Design review of a minibinder against an archaeal pyruvate:ferredoxin oxidoreductase core domain

The target was an archaeal protein containing a pyruvate:ferredoxin oxidoreductase core domain, and the sequence used may be a single domain of it. The site was a largely helical, arginine-rich surface bordered by strands and loops. All structures and binding effects described here were computed, and none was measured.

Target sequence: MPRMDEETQTTLVRRLCDKIRKNKEKITRSEEFLLEDADVVIIAYGTPARSARAAVRAARKRGVKAGLLRLITLWPFPENVVKKVAKKAKHIVVCEMNYGQMVKEVMRYCTEDKISFLPKLGEYPPTIDEILQVITQK

Starting binder, 69 residues: GIDDYNYMNRFIDRLLRTMSEEEAIAAFAAEFERLAAENGGEVDEDFREMYEDYREDLALDFLAMELAQ

Structure prediction before any mutation:
Amino acid sequence: MPRMDEETQTTLVRRLCDKIRKNKEKITRSEEFLLEDADVVIIAYGTPARSARAAVRAARKRGVKAGLLRLITLWPFPENVVKKVAKKAKHIVVCEMNYGQMVKEVMRYCTEDKISFLPKLGEYPPTIDEILQVITQK
Amino acid sequence: GIDDYNYMNRFIDRLLRTMSEEEAIAAFAAEFERLAAENGGEVDEDFREMYEDYREDLALDFLAMELAQ
């Protein structure tokens, strides 16, 4: 039986959702996970973001300073937060389930040599192992 | 483990397409309980972490669907 459903965690997520709902036009629609000290940052939205979070945790257990910038929606694109991540991170991994809609936007703010693109075409998002392999090679 | 994460990703995708957020939260909790039982009934720290992560992700996914209309 899961026993991880603490009121404090539920309250924090609810506050984020409420804040975004109340401020749809004014607020950046992204979530930052372990970005403050991250050397390698995954940028993802949609289903890949769930795999990416787990891969970040797995990388951290192996001593790799990974973080996740989750875009809650791709549009409107959160230029300011992506610019900040692009300047600070040593490497960026872009995960998406298409031929590069998001990676084209990310490339406006950093050079190609800083980006690894991990596309996953098909029915399933990238696996945690696939993402972790890319993160740990950096 | 990793197989549980991948399974729950597919499970969550199905919930997002087929029911309301309230219904999805209940279904998600029930499926996690089922998985805990399959793992011998003991919930280790990694399994607790997965539950908390995916519960947070579920809320964010419903918000994303709402914002995309």

The starting design used mainly its first and third helices. The first lay against the target's Thr47, Arg50, Ala54, Tyr124 and Ile128. The third offered acidic side chains to the target's Arg50, Arg53, Arg57, Lys61 and Arg70, then leucines toward its end. Each mutant was made from the best design so far, called the parent, and its changes were carried forward only if it was predicted to bind better.

1. With lysine in place of Tyr5 and phenylalanine in place of Arg55, the mutant lost to the parent on predicted affinity. Tyr5, in the first helix, had rested on the target's Ala54 and Ile128, while Arg55, in the third, had only grazed the target's Thr10. The mutant could not be placed reliably. Trading a ring for a charge on a nonpolar patch was a plausible cause, though the two changes were not separated.

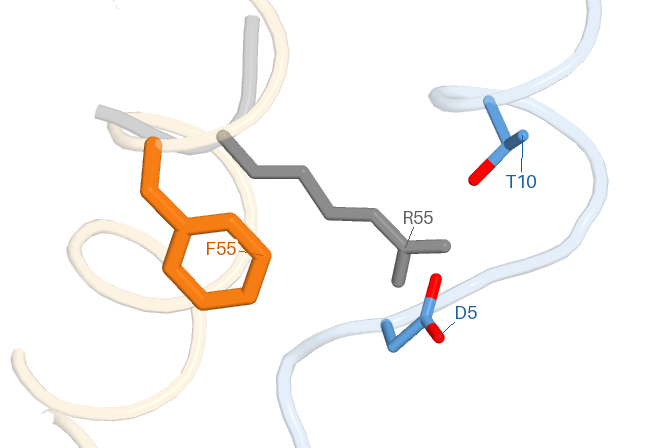
Phenylalanine in place of Arg55, overlaid on the parent's pose near the target's Asp5 and Thr10, with the old side chain gray, the new one orange and target residues blue. Here and below, any dashes link polar atoms that lie close in one sampled model; the text counts only contacts that most of the models share.

2. Carrying asparagine in place of Asp46 and aspartate in place of Leu60, the binder formed a weaker predicted interaction than the parent. In the third helix, Asp46 had made a salt bridge with the target's Lys61, and Leu60 had leaned on the target's Arg70. No dependable binding position emerged, and either the lost charge or the lost hydrophobic surface could have been responsible.

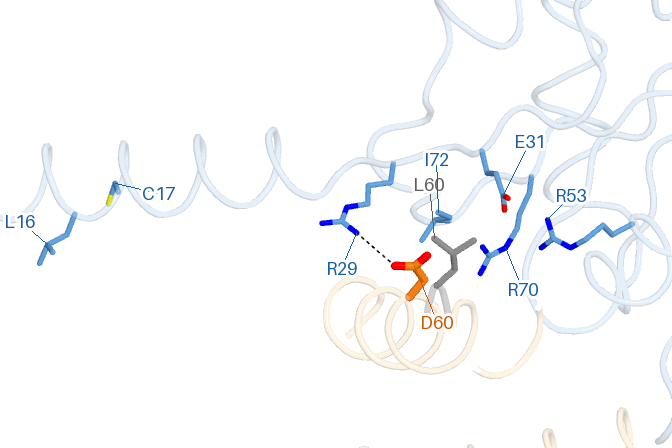
Aspartate in place of Leu60, with target residues including Glu31, Arg53, Arg70 and Ile72.

3. The mutant with leucine in place of Phe32 and tyrosine in place of Leu60 was predicted to be a weaker binder. Phe32, in the second helix, had no lasting target contact, so any effect there may have come through the binder's fold. Tyrosine may also have been too bulky beside the target's Arg70, but the modelled placement was too uncertain to tell.

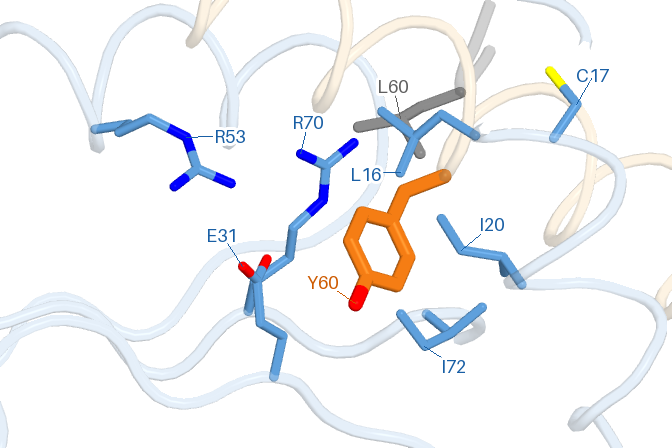
Tyrosine in place of Leu60, with target residues including Glu31, Arg53, Arg70 and Ile72.

4. With proline in place of Arg48 and phenylalanine in place of Leu67, the mutant behaved as a compromised binder in the predictions. Arg48 had made no steady target contact, but proline tends to disrupt helices and here fell within the third. Leu67, near that helix's end, had fitted against the target's Lys24, Arg29 and Thr73. Without a trustworthy model of the complex, neither change could be singled out.

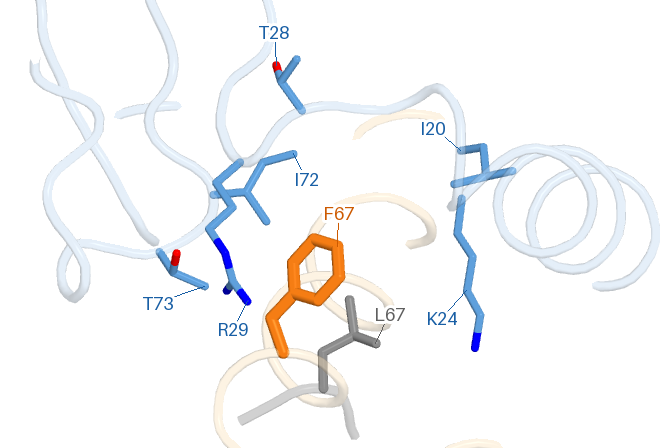
Phenylalanine in place of Leu67, with target residues including Lys24, Arg29, Ile72 and Thr73.

5. Threonine in place of Ser20 left predicted binding about unchanged. Neither residue held a contact with the target from this binder loop, which was consistent with a conservative change having little effect. The starting design remained the parent.

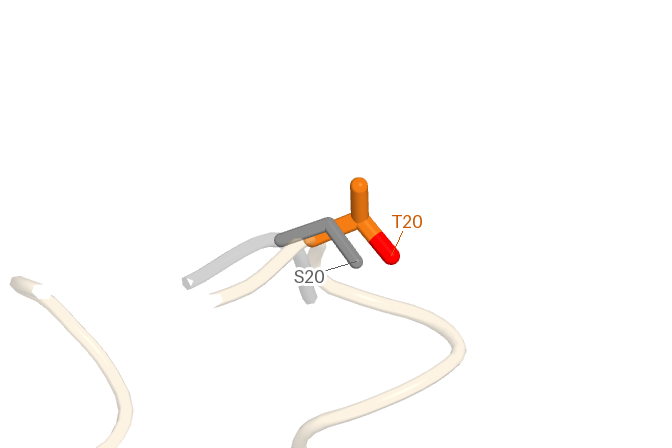
Threonine in place of Ser20, with no target residue near enough to be drawn.

6. With alanine in place of Asp3 and leucine in place of Tyr54, the mutant beat the parent on predicted affinity. Position 3, in the first helix, stayed out of contact, and Leu54, in the third, lay against the target's Arg50 as the tyrosine had. The binder's Tyr5 gained a hydrogen bond to that arginine's backbone, and its Tyr51 reached the target's Glu6 and Gln9. The binder's Asp57 also escaped a like-charge approach to the target's Glu31. Leucine may have seated the helix better, but its share of the gain was not isolated. Both changes were carried forward.

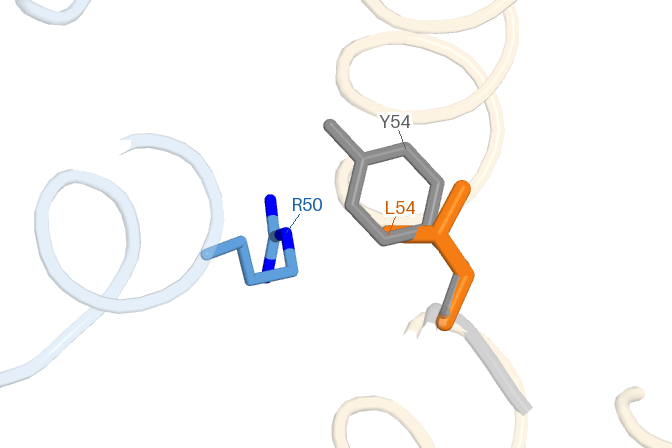
Leucine in place of Tyr54, beside the target's Arg50.

7. Carrying serine in place of Leu63, the binder formed a far weaker predicted interaction than the parent. This third-helix leucine had nestled against the target's Cys17, Ile20 and Arg21, and the mutant found no convincing position on the target. A small polar side chain probably could not replace that hydrophobic contact.

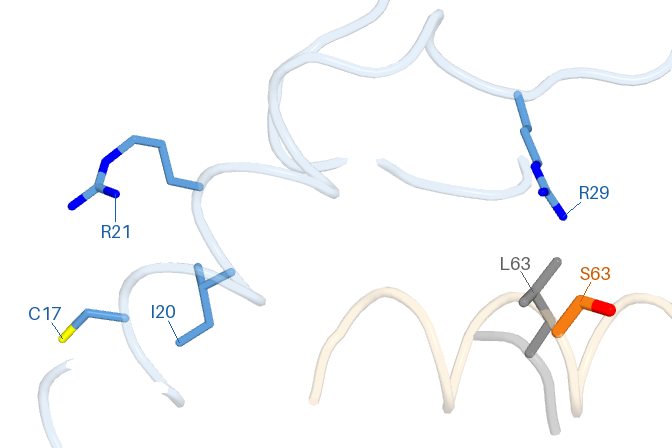
Serine in place of Leu63, with the target's Cys17, Ile20, Arg21 and Arg29.

8. The mutant with tyrosine in place of Glu56 was predicted to be a stronger binder. In the third helix, the glutamate had touched the target's Val13 and Leu16 and made a salt bridge with its Arg53, but had also sat close to its negatively charged Glu31. Tyrosine hydrogen-bonded to Glu31 and packed against it and the target's Lys19, Ile20 and Arg53. Turning a repulsion into a hydrogen bond probably outweighed the lost salt bridge. The binder also shifted, and its Tyr51 lost the contacts it had gained. This mutant became the parent.

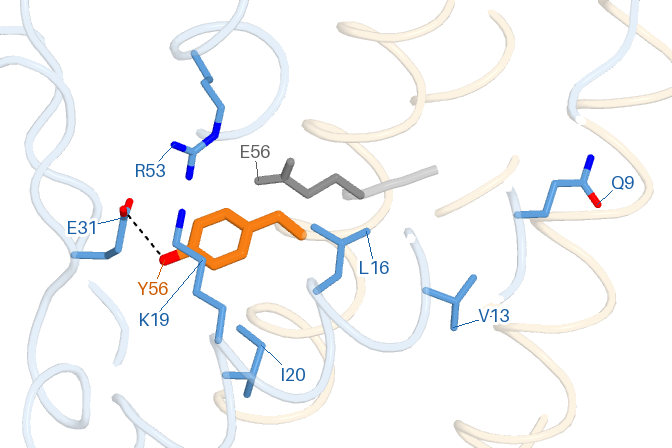
Tyrosine in place of Glu56, with target residues including Lys19, Ile20, Glu31 and Arg53.

9. With lysine in place of Ala59, the mutant behaved as an improved binder in the predictions. The alanine, in the third helix, had touched the target's Ile20, whereas the lysine made no steady contact. The binder shifted again, its Tyr5 gaining a hydrogen bond to the backbone of the target's Ser51 and its Leu67 meeting the target's Arg29. Its Asn9 and Glu33 lost hydrogen bonds to the target's Ser51 and Gln9, respectively. The lysine's own contacts did not explain the gain, which may have come from the repositioning. The change was kept.

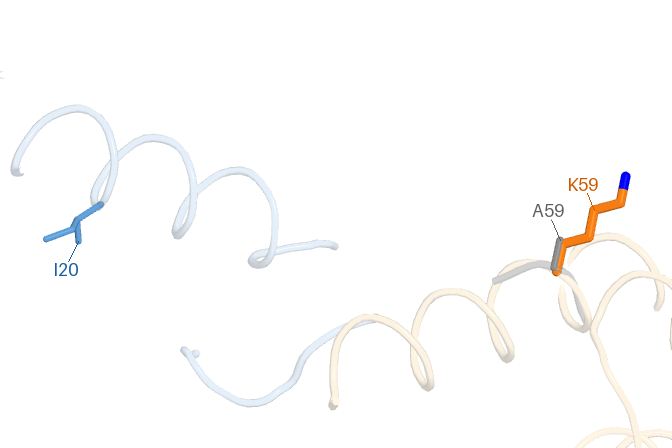
Lysine in place of Ala59, near the target's Ile20.

10. Threonine in place of Ile12 weakened predicted binding relative to the parent. Both residues reached the target's Arg50 from the first helix, so the contact pattern did not account for the loss. The smaller, more polar threonine may have covered the arginine's hydrocarbon stem less well.

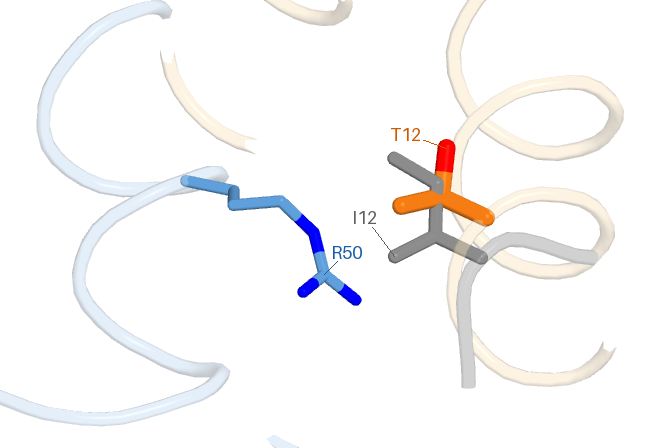
Threonine in place of Ile12, beside the target's Arg50.

11. With histidine in place of Tyr56 and tryptophan in place of Asp61, the mutant lost heavily to the parent on predicted affinity. Histidine kept the hydrogen bond to the target's Glu31 but no longer lay against its Arg53. Asp61, also in the third helix, had formed salt bridges with the target's Arg50 and Arg70, while tryptophan held no contact. The binder's Asp53 and Asp57 found new arginine partners, evidently without compensating. Losing the double salt bridge was a likely contributor, though the histidine may have shared the cost.

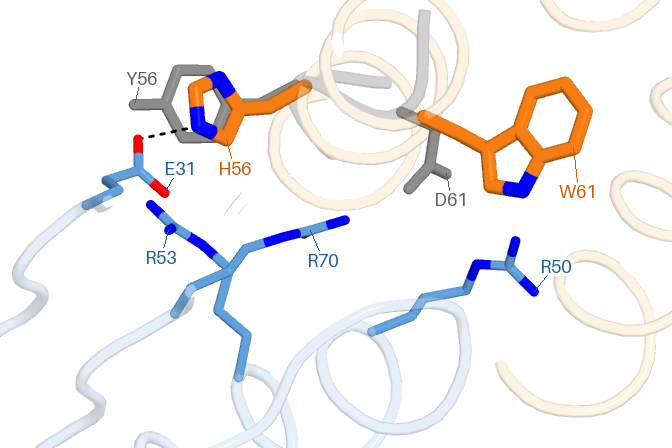
Histidine in place of Tyr56 and tryptophan in place of Asp61, with the target's Glu31, Arg50, Arg53 and Arg70.

12. Carrying arginine in place of Tyr5 and tyrosine in place of Leu67, the binder formed a much weaker predicted interaction than the parent. Arginine still touched the target's Ala54 and Ile128, but it lost the tyrosine's backbone hydrogen bonds and brought positive charge near the target's Arg57. Tyr67 hydrogen-bonded to the backbone of the target's Thr28 and touched its Ile72 and Thr73, giving up the leucine's contacts with Ile27 and Arg29. Repulsion at one end of the site and altered packing at the other could both have contributed.

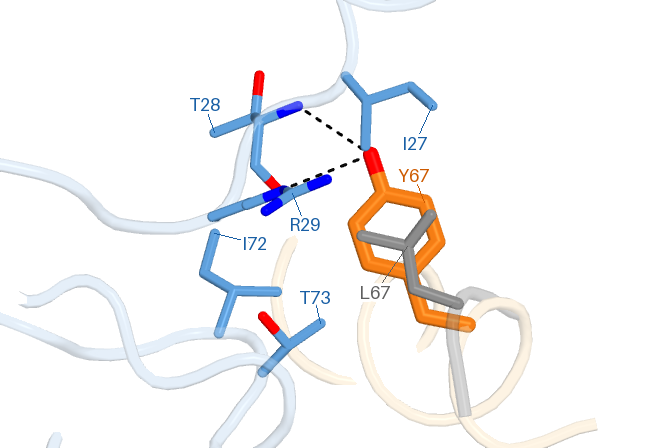
Tyrosine in place of Leu67, with the target's Ile27, Thr28, Arg29, Ile72 and Thr73.

13. The mutant with glutamate in place of Asp61 was predicted to be a far weaker binder. Glutamate preserved the salt bridges to the target's Arg50 and Arg70, so charge did not explain the result. Along the same helix, the binder's Asp53, Asp57 and Leu60 stopped packing against the target's Arg57, Arg53 and Glu31, respectively. The extra methylene may have nudged the helix out of its close fit.

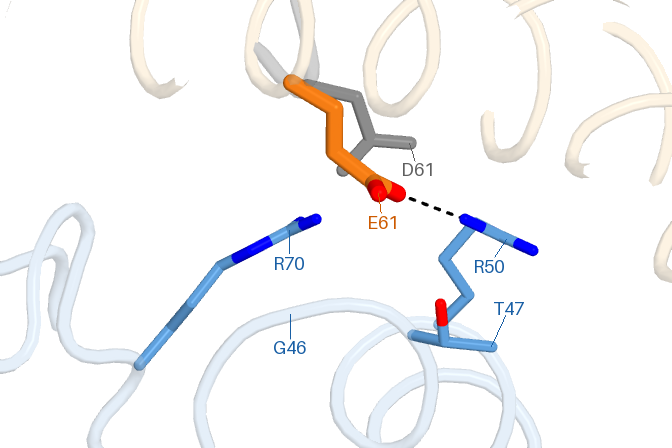
Glutamate in place of Asp61, with the parent overlaid on the mutant's pose beside the target's Gly46, Thr47, Arg50 and Arg70.

14. With isoleucine in place of Asp53, the mutant behaved as a severely compromised binder in the predictions. Isoleucine still lay against the target's Arg53 and Arg57 but could not make the aspartate's salt bridge to the latter. Elsewhere on the third helix, Glu49 and Asp57 lost their bridges to the target's Lys61 and Arg70. Packing alone appeared insufficient between these two arginines.

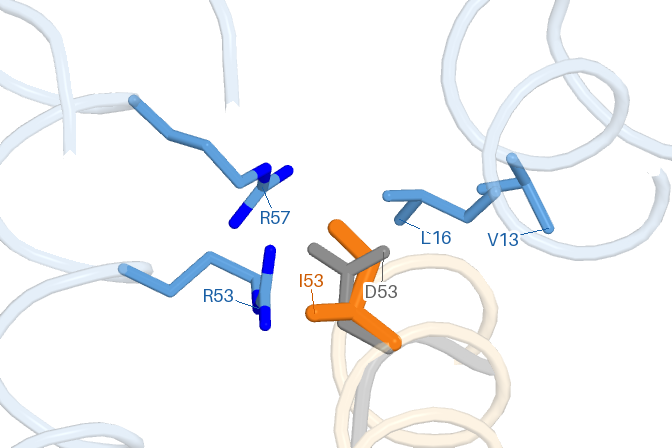
Isoleucine in place of Asp53, with the parent overlaid on the mutant's pose beside the target's Val13, Leu16, Arg53 and Arg57.

15. Arginine in place of Glu49 weakened predicted binding relative to the parent. The glutamate, early in the third helix, had paired with both Arg57 and Lys61 of the target. Arginine stayed in contact with Arg57 but lost both salt bridges, and replacing attraction with repulsion was the likely cause.

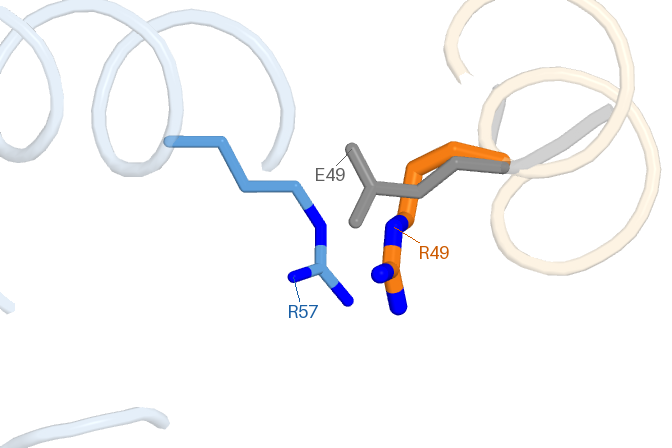
Arginine in place of Glu49, with the parent overlaid on the mutant's pose beside the target's Arg57.

16. With alanine in place of Leu54, the mutant fell far behind the parent on predicted affinity. Alanine did not reach the target's Arg50, and the binder's Asn9 lost its backbone hydrogen bond to that residue. Both tyrosine and leucine had made the contact, suggesting that the position needed enough bulk to support the arginine.

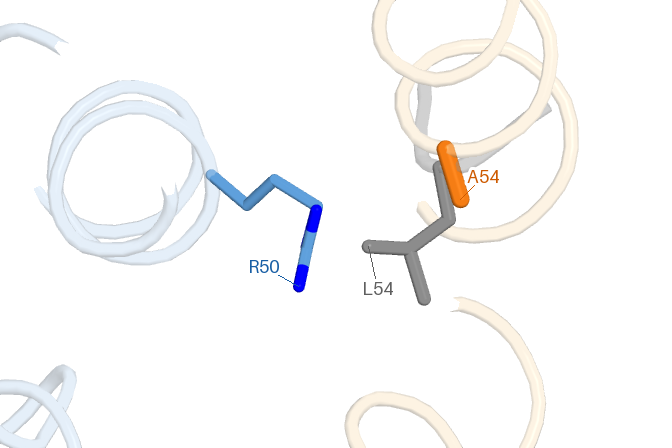
Alanine in place of Leu54, near the target's Arg50.

17. Carrying alanine in place of Tyr5, the binder formed a weaker predicted interaction than the parent. Tyrosine had covered the target's Ala54 and Ile128 and hydrogen-bonded to the backbone of its Arg50 and Ser51, whereas alanine only brushed Ile128. The binder's Asn6 and Asn9 gained hydrogen bonds, apparently too little to replace the ring and its hydroxyl.

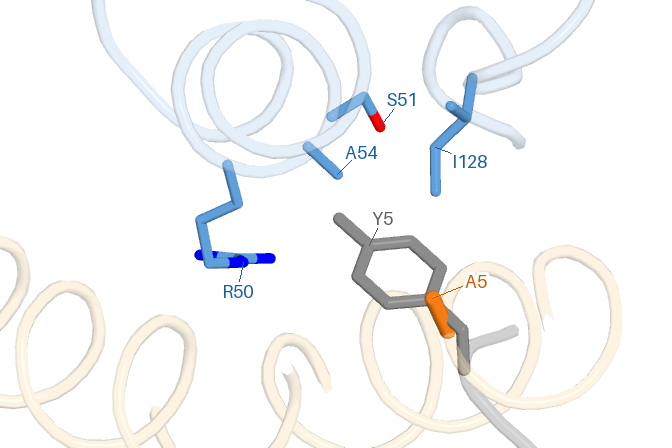
Alanine in place of Tyr5, with the target's Arg50, Ser51, Ala54 and Ile128.

18. The mutant with aspartate in place of Ile12 was predicted to be a much weaker binder. Isoleucine had packed against the target's Arg50, but aspartate formed no salt bridge and merely skimmed that residue and the target's Thr47 and Glu123. The binder's Asp13 lost its own bridge to Arg50, and its Tyr5 and Asn9 lost backbone hydrogen bonds. Together with the threonine result, this suggested a need for hydrophobic surface here, despite the nearby positive charge.

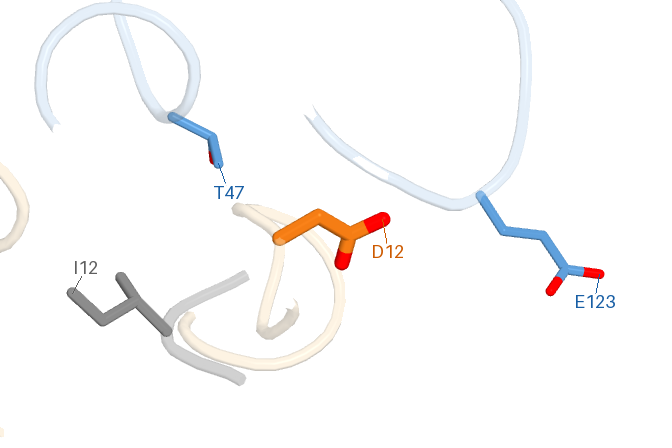
Aspartate in place of Ile12, with the parent overlaid on the mutant's pose beside the target's Thr47 and Glu123.

The best design was mutant 9, which differed from the start by Ala3, Leu54, Tyr56 and Lys59. It was predicted to bind far better than the starting design, with a confidently modelled interface.

Final binder sequence: GIADYNYMNRFIDRLLRTMSEEEAIAAFAAEFERLAAENGGEVDEDFREMYEDLRYDLKLDFLAMELAQ

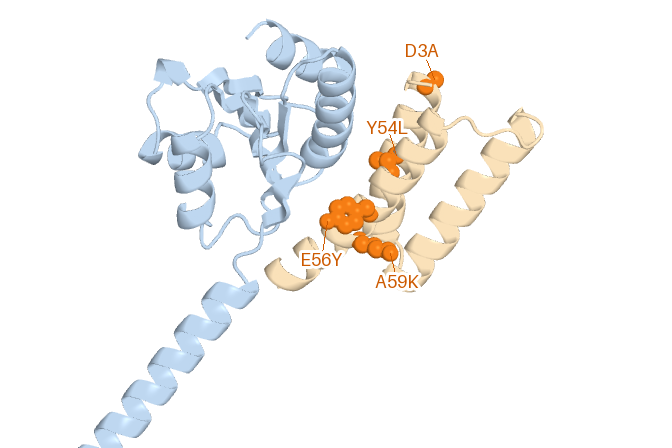
The whole final complex, with the target pale blue, the binder pale orange and the side chains that differ from the start as orange spheres.

The predictions favored a binder that surrounded the target's Arg50 with both nonpolar and acidic side chains. Binder Ile12 and Leu54 supplied the packing, Asp13 and Asp61 the salt bridges, and Asn9 hydrogen bonds. Along the third helix, they favored acids facing the target's other basic residues: Glu49 and Asp53 toward Arg57, Asp46 and Glu49 toward Lys61, and Asp57 toward Arg53 and Arg70. The evidence was most direct at binder positions 49, 53 and 61, where the last needed aspartate's short reach as well as its charge.

Tyrosine was favored at binder position 5, over the target's Ala54 and Ile128, and at position 56, as a neutral hydrogen-bond partner for the target's Glu31. Leucine was favored at binder position 63, finally resting on the target's Ile72. The binder's Leu60 and Leu67 also looked worth keeping, although they were only changed alongside other residues. The predictions argued against small or polar replacements at binder positions 12, 54 and 63, positive charge facing the target's Arg57, and an acid beside the target's Glu31.